Designing a minibinder for an MmcQ/YjbR family protein

A tryptophan on a target loop lies amid the binding site, touched by two helices of a 63-residue minibinder. The target is an MmcQ/YjbR family DNA-binding protein from Bacillota.

Target sequence: MKKEEIFEYVQKQYGTIPEYLWSKLPDSAVLRHKNGKWYAVIMTVEKSKLGLEGNDLVDIMDVKCDPEMTSMIIQTYGFLPGYHMNKRHWITILLDGSFSEAKILDFLDMSYDLIDGAGRKEENVSGLQ

Starting binder sequence: MKYLTKEELAKEIVDLIENGQDDDLEIFEVAPGLPKDQLKEIKKLVKKLPKEETIEAIKKMLK

Modelled complex:
């Protein structure tokens, strides 16, 4: 799945418009939830910067993940510790064709739901079940 | 391309900290290039100062 297809998905699904915050990182797009929290960052990076072989550019998607899952997931091929992000809370997913579209969208949706649910918990919702 | 101004970047950093997302600040070490020590100081300032004063302090740290 290519980054342009991800941008189309989040626009339709969540109403997200990518935000480019930094002139020093001109290709880094932030995907922001309506509650103001970030749920993904999409970047183009040299493979060598990720500890991978070669100097080719690759697109990546950083998403939030439960810290316990993060430690397990990064042991699986195609997942990396969150690039430029906190490595306990973020994972990096390679957009190089290693994962199906469905799998990429599953992680994207999981990240969106994590920050949506966290906001509801912080609002003192009494539902513990 | 419509990148954030220094003031808008400072506000973004404060908003992230106030929303409990201060663990998401690592990328600001790369861009705009705030050292770890300055980010630690900023987290302290958010707890001690009004938002507007914290924003002004951060703007002075940005080049």
């Amino acid at each position: 799945m290519k980054k342009e297809e991800i941008f189309e998905y989040v626009q339709k699904q969540y109403g997200t418009i990518p935000e480019y915050l930094w002139s020093k990182l001109p290709d880094s797009a932030v995907l922001r939830h309506k509650n103001g929290k970030w749920y993904a960052v999409i970047m183009t990076v040299e493979k060598s910067k990720l500890g991978l072989e070669g100097n080719d550019l690759v697109d990546i998607m950083d998403v939030k993940c439960d810290p316990e899952m993060t430690s397990m997931i990064i042991q699986t091929y195609g997942f990396l510790p969150g690039y430029h992000m906190n490595k306990r809370h973020w994972i990096t997913i390679l957009l190089d064709g290693s994962f199906s579209e469905a799998k990429i969208l599953d992680f994207l949706d999981m990240s969106y739901d994590l920050i949506d649910g966290a906001g509801r918990k912080e609002e003192n919702v009494s539902g513990l079940q | 391309m419509k990148y954030l101004t220094k003031e808008e970047l400072a506000k973004e950093i404060v908003d992230l900290i106030e929303n409990g997302q201060d663990d998401d600040l690592e990328i600001f070490e790369v861009a705009p290039g705030l050292p770890k020590d300055q980010l630690k100081e900023i987290k302290k300032l958010v707890k001690k100062l009004p938002k507007e004063e914290t924003i002004e302090a951060i703007k002075k740290m940005l080049k």

That tryptophan is W38, and the target loops around W22 and H84 supply much of the remaining site. Every complex described here is a computed model, and every outcome is a prediction rather than a measurement. Each variant is made from and compared with the incumbent, the best design so far, and its changes are kept only where stated.

1. Problem: What does Y3V, in the binder's opening loop, do? Solution: It is predicted to be harmful. The tyrosine lies against target Y20, L21, W22, S23 and P26, whereas the valine variant has no reliable modelled placement. A short, branched side chain probably cannot cover this loop as the ring does.

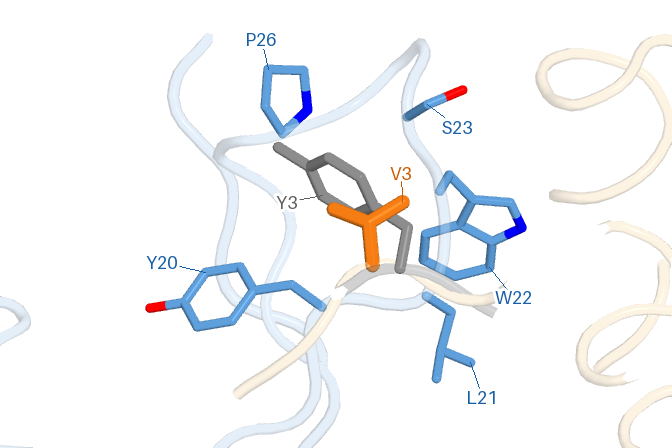
Y3V beside target Y20, L21, W22, S23 and P26, with the old side chain gray, the new one orange and target residues blue. Dashes in these pictures mark polar contacts in a single prediction; the text goes by what most predictions agree on, which may be fewer bonds.

2. Problem: How do L4I in the opening loop and I27L in helix 2 fare together? Solution: They are predicted to diminish binding greatly. Binder L4 and I27 form backbone hydrogen bonds with target L21 and H84 respectively, and I27 nestles among target W22, L25, W38, H84 and M85. The variant cannot be placed with confidence. Branching may matter, but neither change is tested alone.

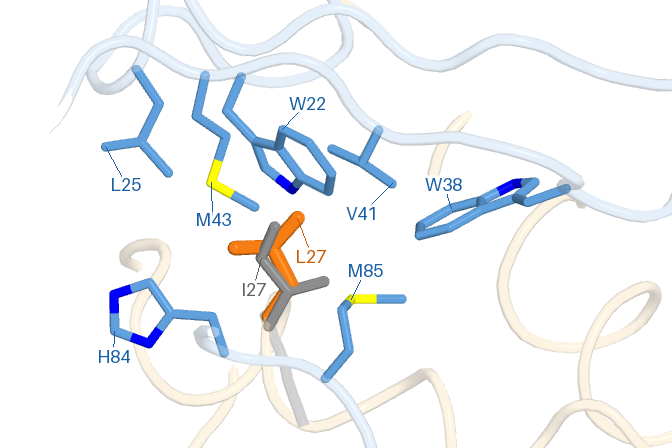
I27L among target W22, L25, W38, H84 and M85.

3. Problem: What follows from N19W in helix 1? Solution: The variant comes out far behind in the prediction. The asparagine only grazes target K37, and with tryptophan no dependable binding arrangement emerges. The ring may be hard to accommodate, though the old contact does not explain so large a loss.

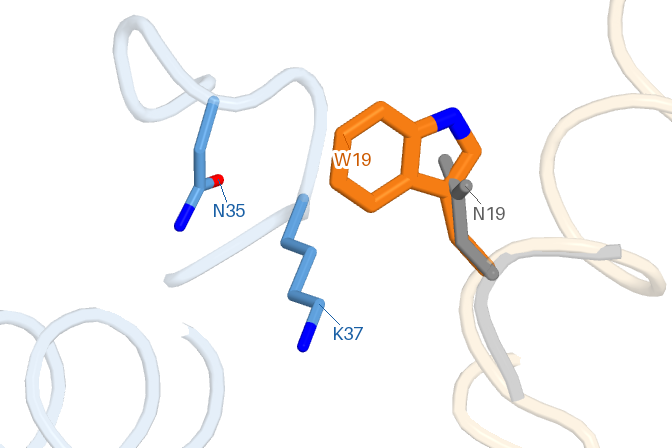
N19W near target N35 and K37, with the variant laid onto the earlier design's pose.

4. Problem: What happens when D24R reverses a charge in helix 2? Solution: It is predicted to be harmless, leaving the design about level. Aspartate has a salt bridge to target K64 and a hydrogen bond to W90. Arginine instead bonds to the target W38 backbone and lies against W38, M85 and W90. These gains may be offset by its positive charge near K64 and by binder A31 losing its contacts.

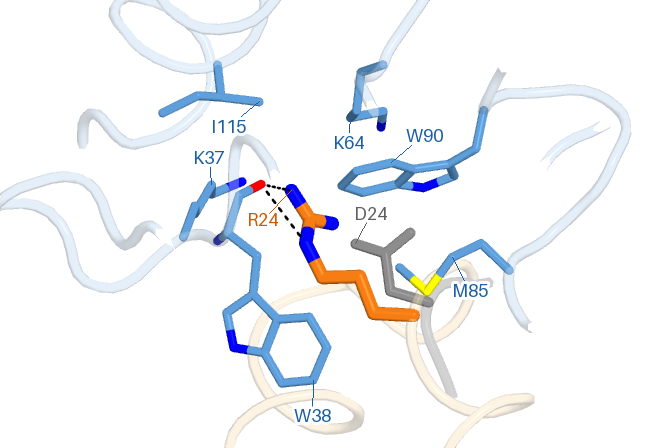
D24R with target W38, K64, M85 and W90.

5. Problem: How does E12W in helix 1 compare? Solution: The variant is expected to be a weaker binder. Glutamate forms a salt bridge with target R32 and a hydrogen bond with W38, while the tryptophan variant's placement is uncertain. Losing a carboxylate that serves both partners is a plausible cause.

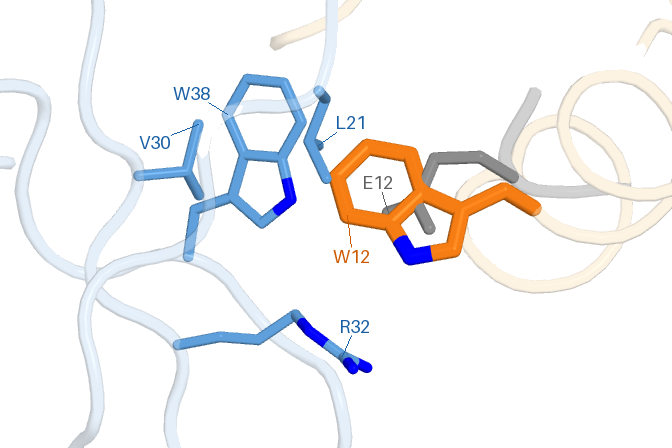
E12W with target L21, R32 and W38.

6. Problem: What is the effect of D24A in helix 2? Solution: It is predicted to boost binding greatly, and this variant becomes the incumbent. Alanine gives up the bonds to target K64 and W90 and rests on W38. Binder D23 now engages both of those former partners and the target N86 backbone, while binder Q21 gains a hydrogen bond to the W38 backbone. A small side chain seems to let its neighbors settle in.

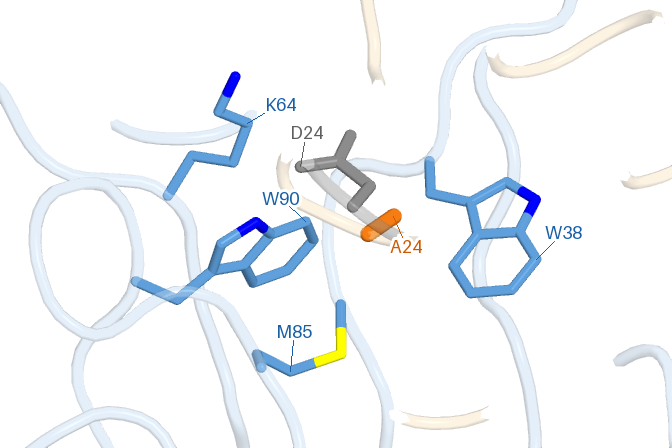
D24A with target W38, K64, M85 and W90.

7. Problem: What comes of Q21E, in the loop between helices 1 and 2, with E26G in helix 2? Solution: The pair is computed to be unfavorable. Binder E21 keeps the hydrogen bond to the target W38 backbone but no longer packs against that residue, and glycine loses the contact with target M85. Glycine may also loosen the helix, but the two effects cannot be separated.

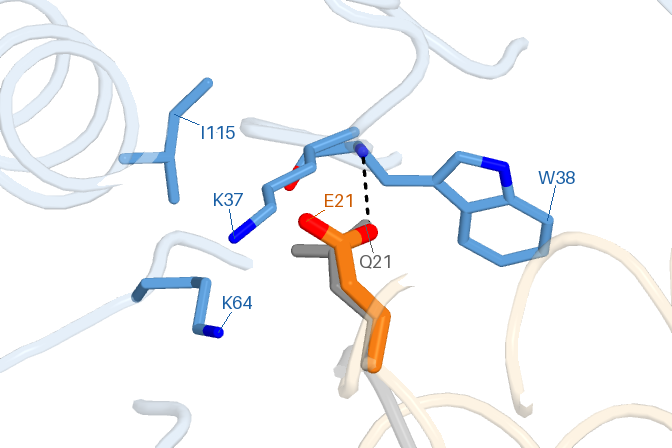
Q21E near target K37, W38 and K64.

8. Problem: Where do E12Y in helix 1 and V30T in helix 2 leave the design? Solution: It comes out far behind in the prediction. Tyrosine hydrogen-bonds to target E19 and W38 but forfeits the salt bridge to R32. Threonine keeps valine's contact with target H84 and loses L25. Either loss could outweigh the new hydrogen bonds.

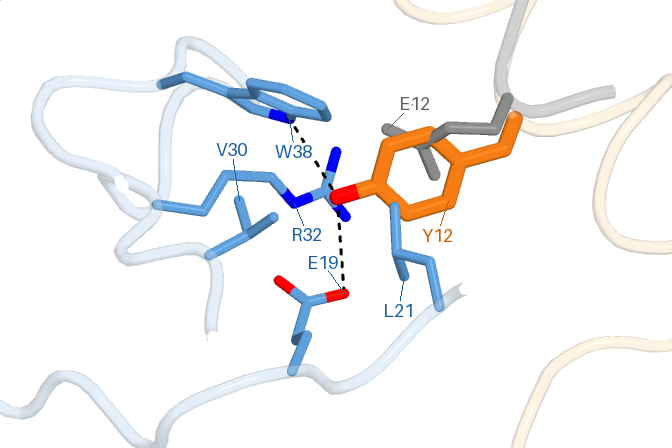
E12Y with target E19, L21, R32 and W38.

9. Problem: What does F28L in helix 2 do? Solution: It is predicted to be very harmful. Phenylalanine sits against target W22 and W38, while leucine only brushes W22. The backbone of binder A31 also loses its hydrogen bond to W22. Spanning both tryptophans appears to take the reach and flat face of a ring.

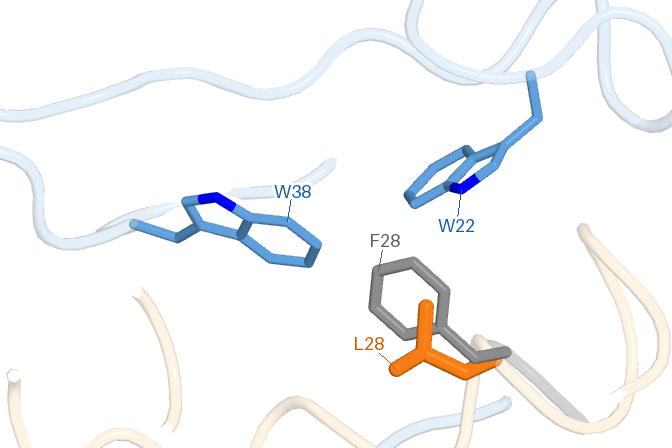
F28L beside target W22 and W38.

10. Problem: How does D23Y in helix 2 fare? Solution: The variant is expected to be a much weaker binder. Tyrosine retains the backbone hydrogen bond to target N86 and contact with H89, but loses the salt bridge to K64 and the hydrogen bonds to W90. A compact, negative side chain probably suits this polar spot.

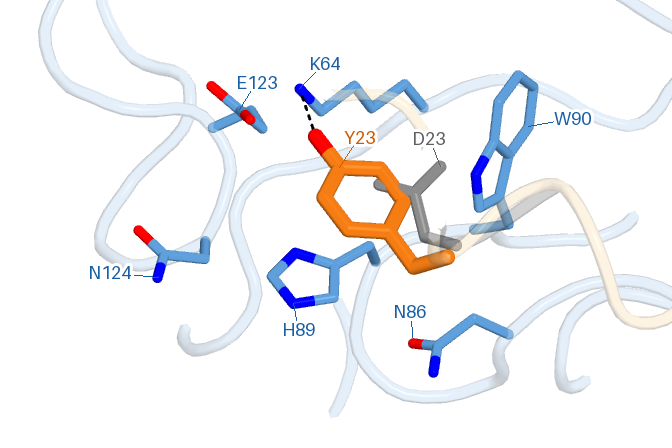
D23Y with target K64, N86, H89 and W90.

11. Problem: What results from P32V in helix 2 with K63Q at the binder's C terminus? Solution: The pair is predicted to be helpful, and both changes join the incumbent. Position 32 only skims target W22 before and after, and position 63 has no lasting target contact. Binder I27 gains target M43, while binder A31 loses its hydrogen bond to W22. Removing proline may relax the helix, but the contacts give no clear explanation and neither change is isolated.

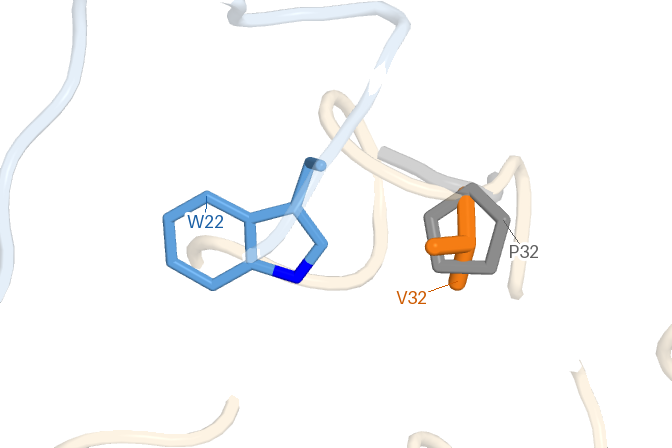
P32V near target W22.

12. Problem: What is the effect of L16K in helix 1? Solution: It is predicted to diminish binding. Lysine rests on target W38 as leucine does and adds a hydrogen bond to the G36 backbone, but it brings a positive charge close to target R32. Repulsion likely costs more than the bond returns.

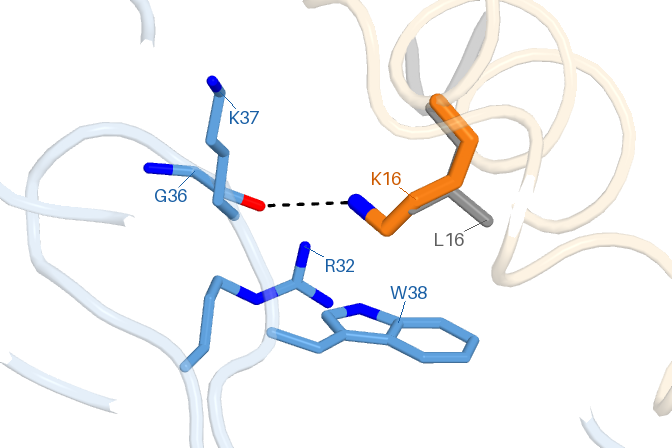
L16K with target R32, G36, K37 and W38.

13. Problem: How does M1S, at the binder's N terminus, compare? Solution: It comes out ahead in the prediction and is carried forward. Methionine touches target Y20, whereas serine makes no consistent contact with the target. The contacts do not account for the gain.

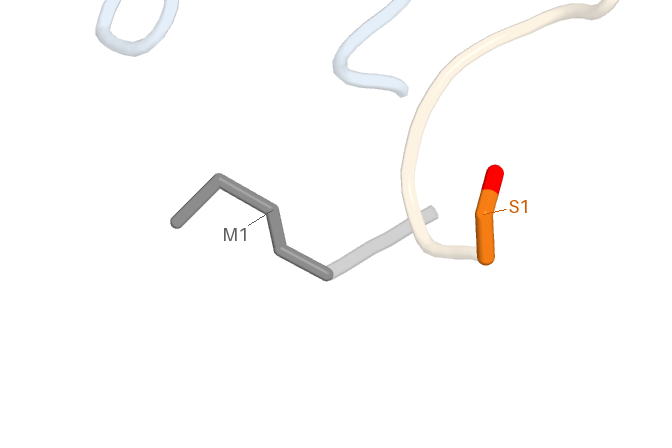
M1S, with the old binder laid onto the new pose and no target residue close enough to draw.

14. Problem: What do A24Y and E26I, both in helix 2, do together? Solution: They are computed to be strongly unfavorable. Tyrosine extends beyond target W38 to M85 and W90 and bonds to the W38 backbone, while binder Q21 loses its own bond there. Isoleucine keeps target H84 and trades M85 for N86. The bulky ring may displace its neighbors, although E26I could share the blame.

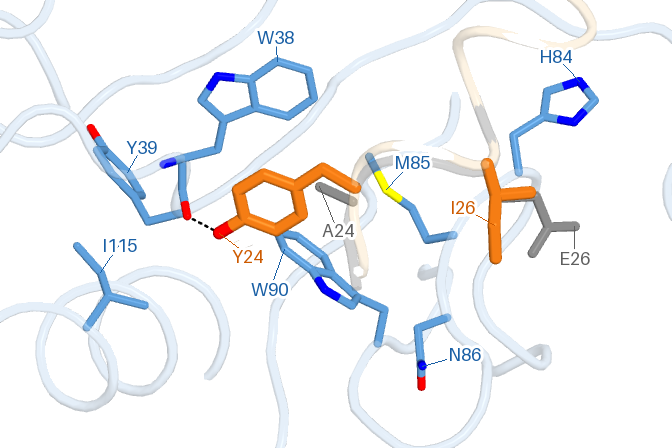
A24Y and E26I with target W38, H84, M85, N86 and W90.

15. Problem: What follows from L4A in the opening loop with A24S in helix 2? Solution: The variant is expected to be a weaker binder. Position 4 keeps its backbone bond and contact with target L21, and position 24 still touches target W38. However, binder Q21 stops packing against W38, and binder E12 comes near the like charge of target E19. Less nonpolar surface at either changed position may contribute.

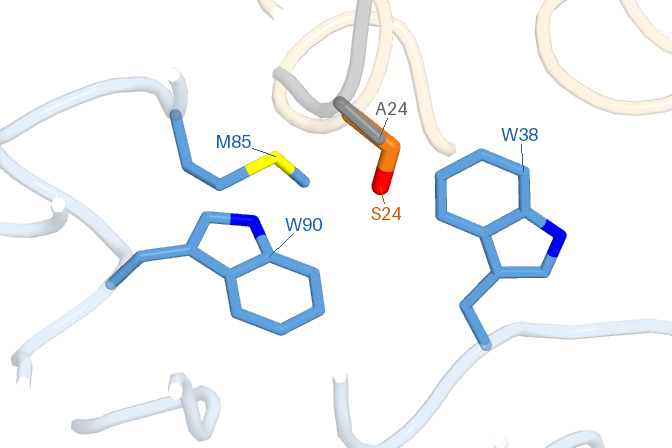
A24S with target W38, M85 and W90.

16. Problem: How do Y3E in the opening loop and L16F in helix 1 fare? Solution: They are predicted to diminish binding sharply. In the incumbent, Y3 covers the target loop around W22 and L16 leans on target W38, but the variant finds no trustworthy pose. Losing the tyrosine ring fits the Y3V result, while the effect of L16F remains unknown.

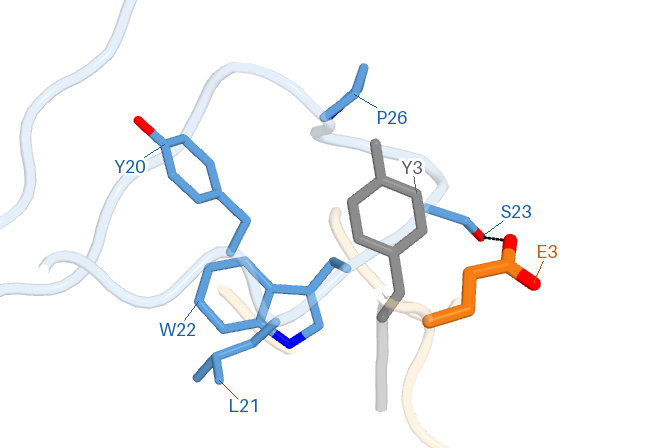
Y3E beside target Y20, L21, W22, S23 and P26.

17. Problem: What comes of D23F with V30D, both in helix 2? Solution: The pair is predicted to be very harmful. Phenylalanine touches target M85, N86 and W90 but loses aspartate's bonds to K64, N86 and W90. Position 30 exchanges packing against target H84 for a hydrogen bond, and binder I27 loses target L25 and W38. This echoes D23Y, though V30D may add to the loss.

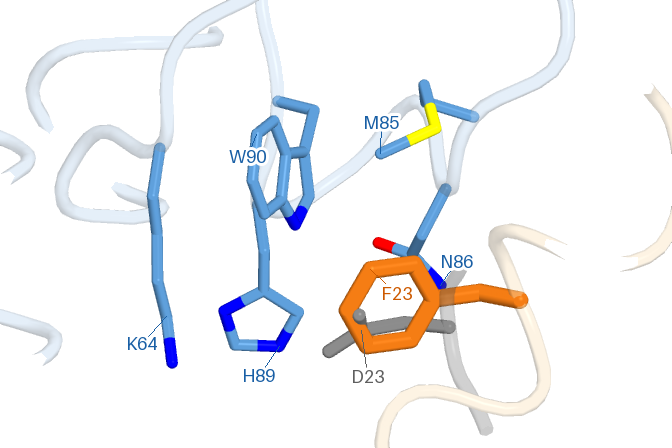
D23F with target K64, M85, N86 and W90.

18. Problem: What does L9N in helix 1 do? Solution: It is computed to be about neutral, so the incumbent stays. Leucine lightly brushes target L21 and W22, and asparagine hydrogen-bonds to W22. Binder E26 gains a salt bridge to target K87, while binder Y3 and E12 lose some packing. The gains and losses may cancel.

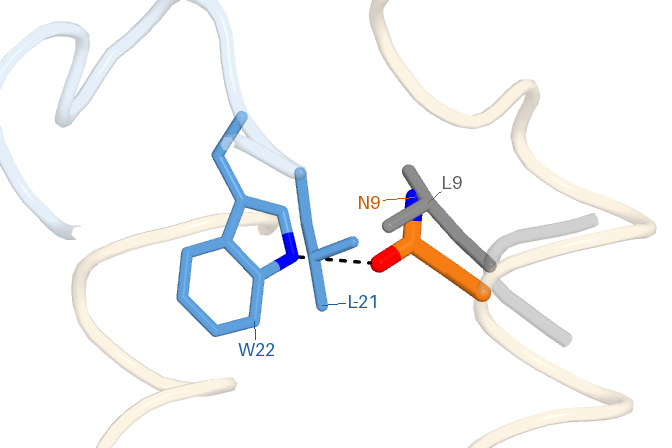
L9N near target L21 and W22.

The best design overall carries M1S, D24A, P32V and K63Q. It is expected to be a much stronger binder than the start, and its interface is modelled with confidence.

Final binder sequence: SKYLTKEELAKEIVDLIENGQDDALEIFEVAVGLPKDQLKEIKKLVKKLPKEETIEAIKKMLQ

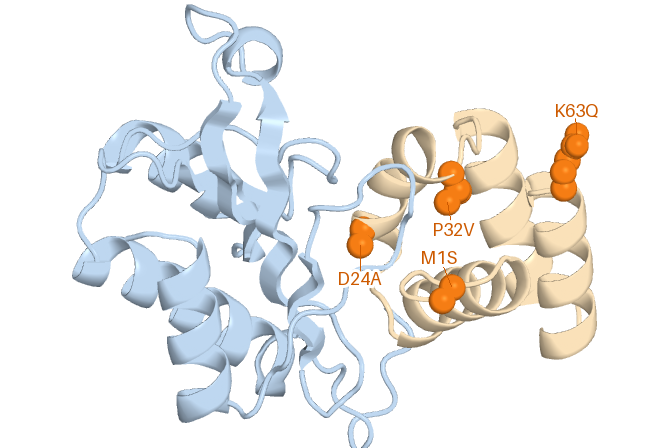
The whole final complex, with the target pale blue, the binder pale orange and side chains that differ from the start as orange spheres.

The predictions favor a binder that covers the target's tryptophans with well-fitted nonpolar side chains. On the binder, that means an aromatic ring at 28 against target W22 and W38, tyrosine at 3 along the W22 loop, and leucine at 16 on W38. Isoleucine at 27 and leucine at 4 also look worth keeping, though they are changed only in pairs. Acidic side chains are favored at binder 12, facing target R32 and W38, and at binder 23, facing target K64 and W90. At binder 24, small alanine fares best of the residues tried, apparently by letting its neighbors bond.

The predictions argue against aromatic replacements for the acids at binder 12 and 23, smaller side chains at 3 or 28, tryptophan at 19, and a positive charge at 16 beside target R32. They favor preserving this close fit over adding contacts that disturb it.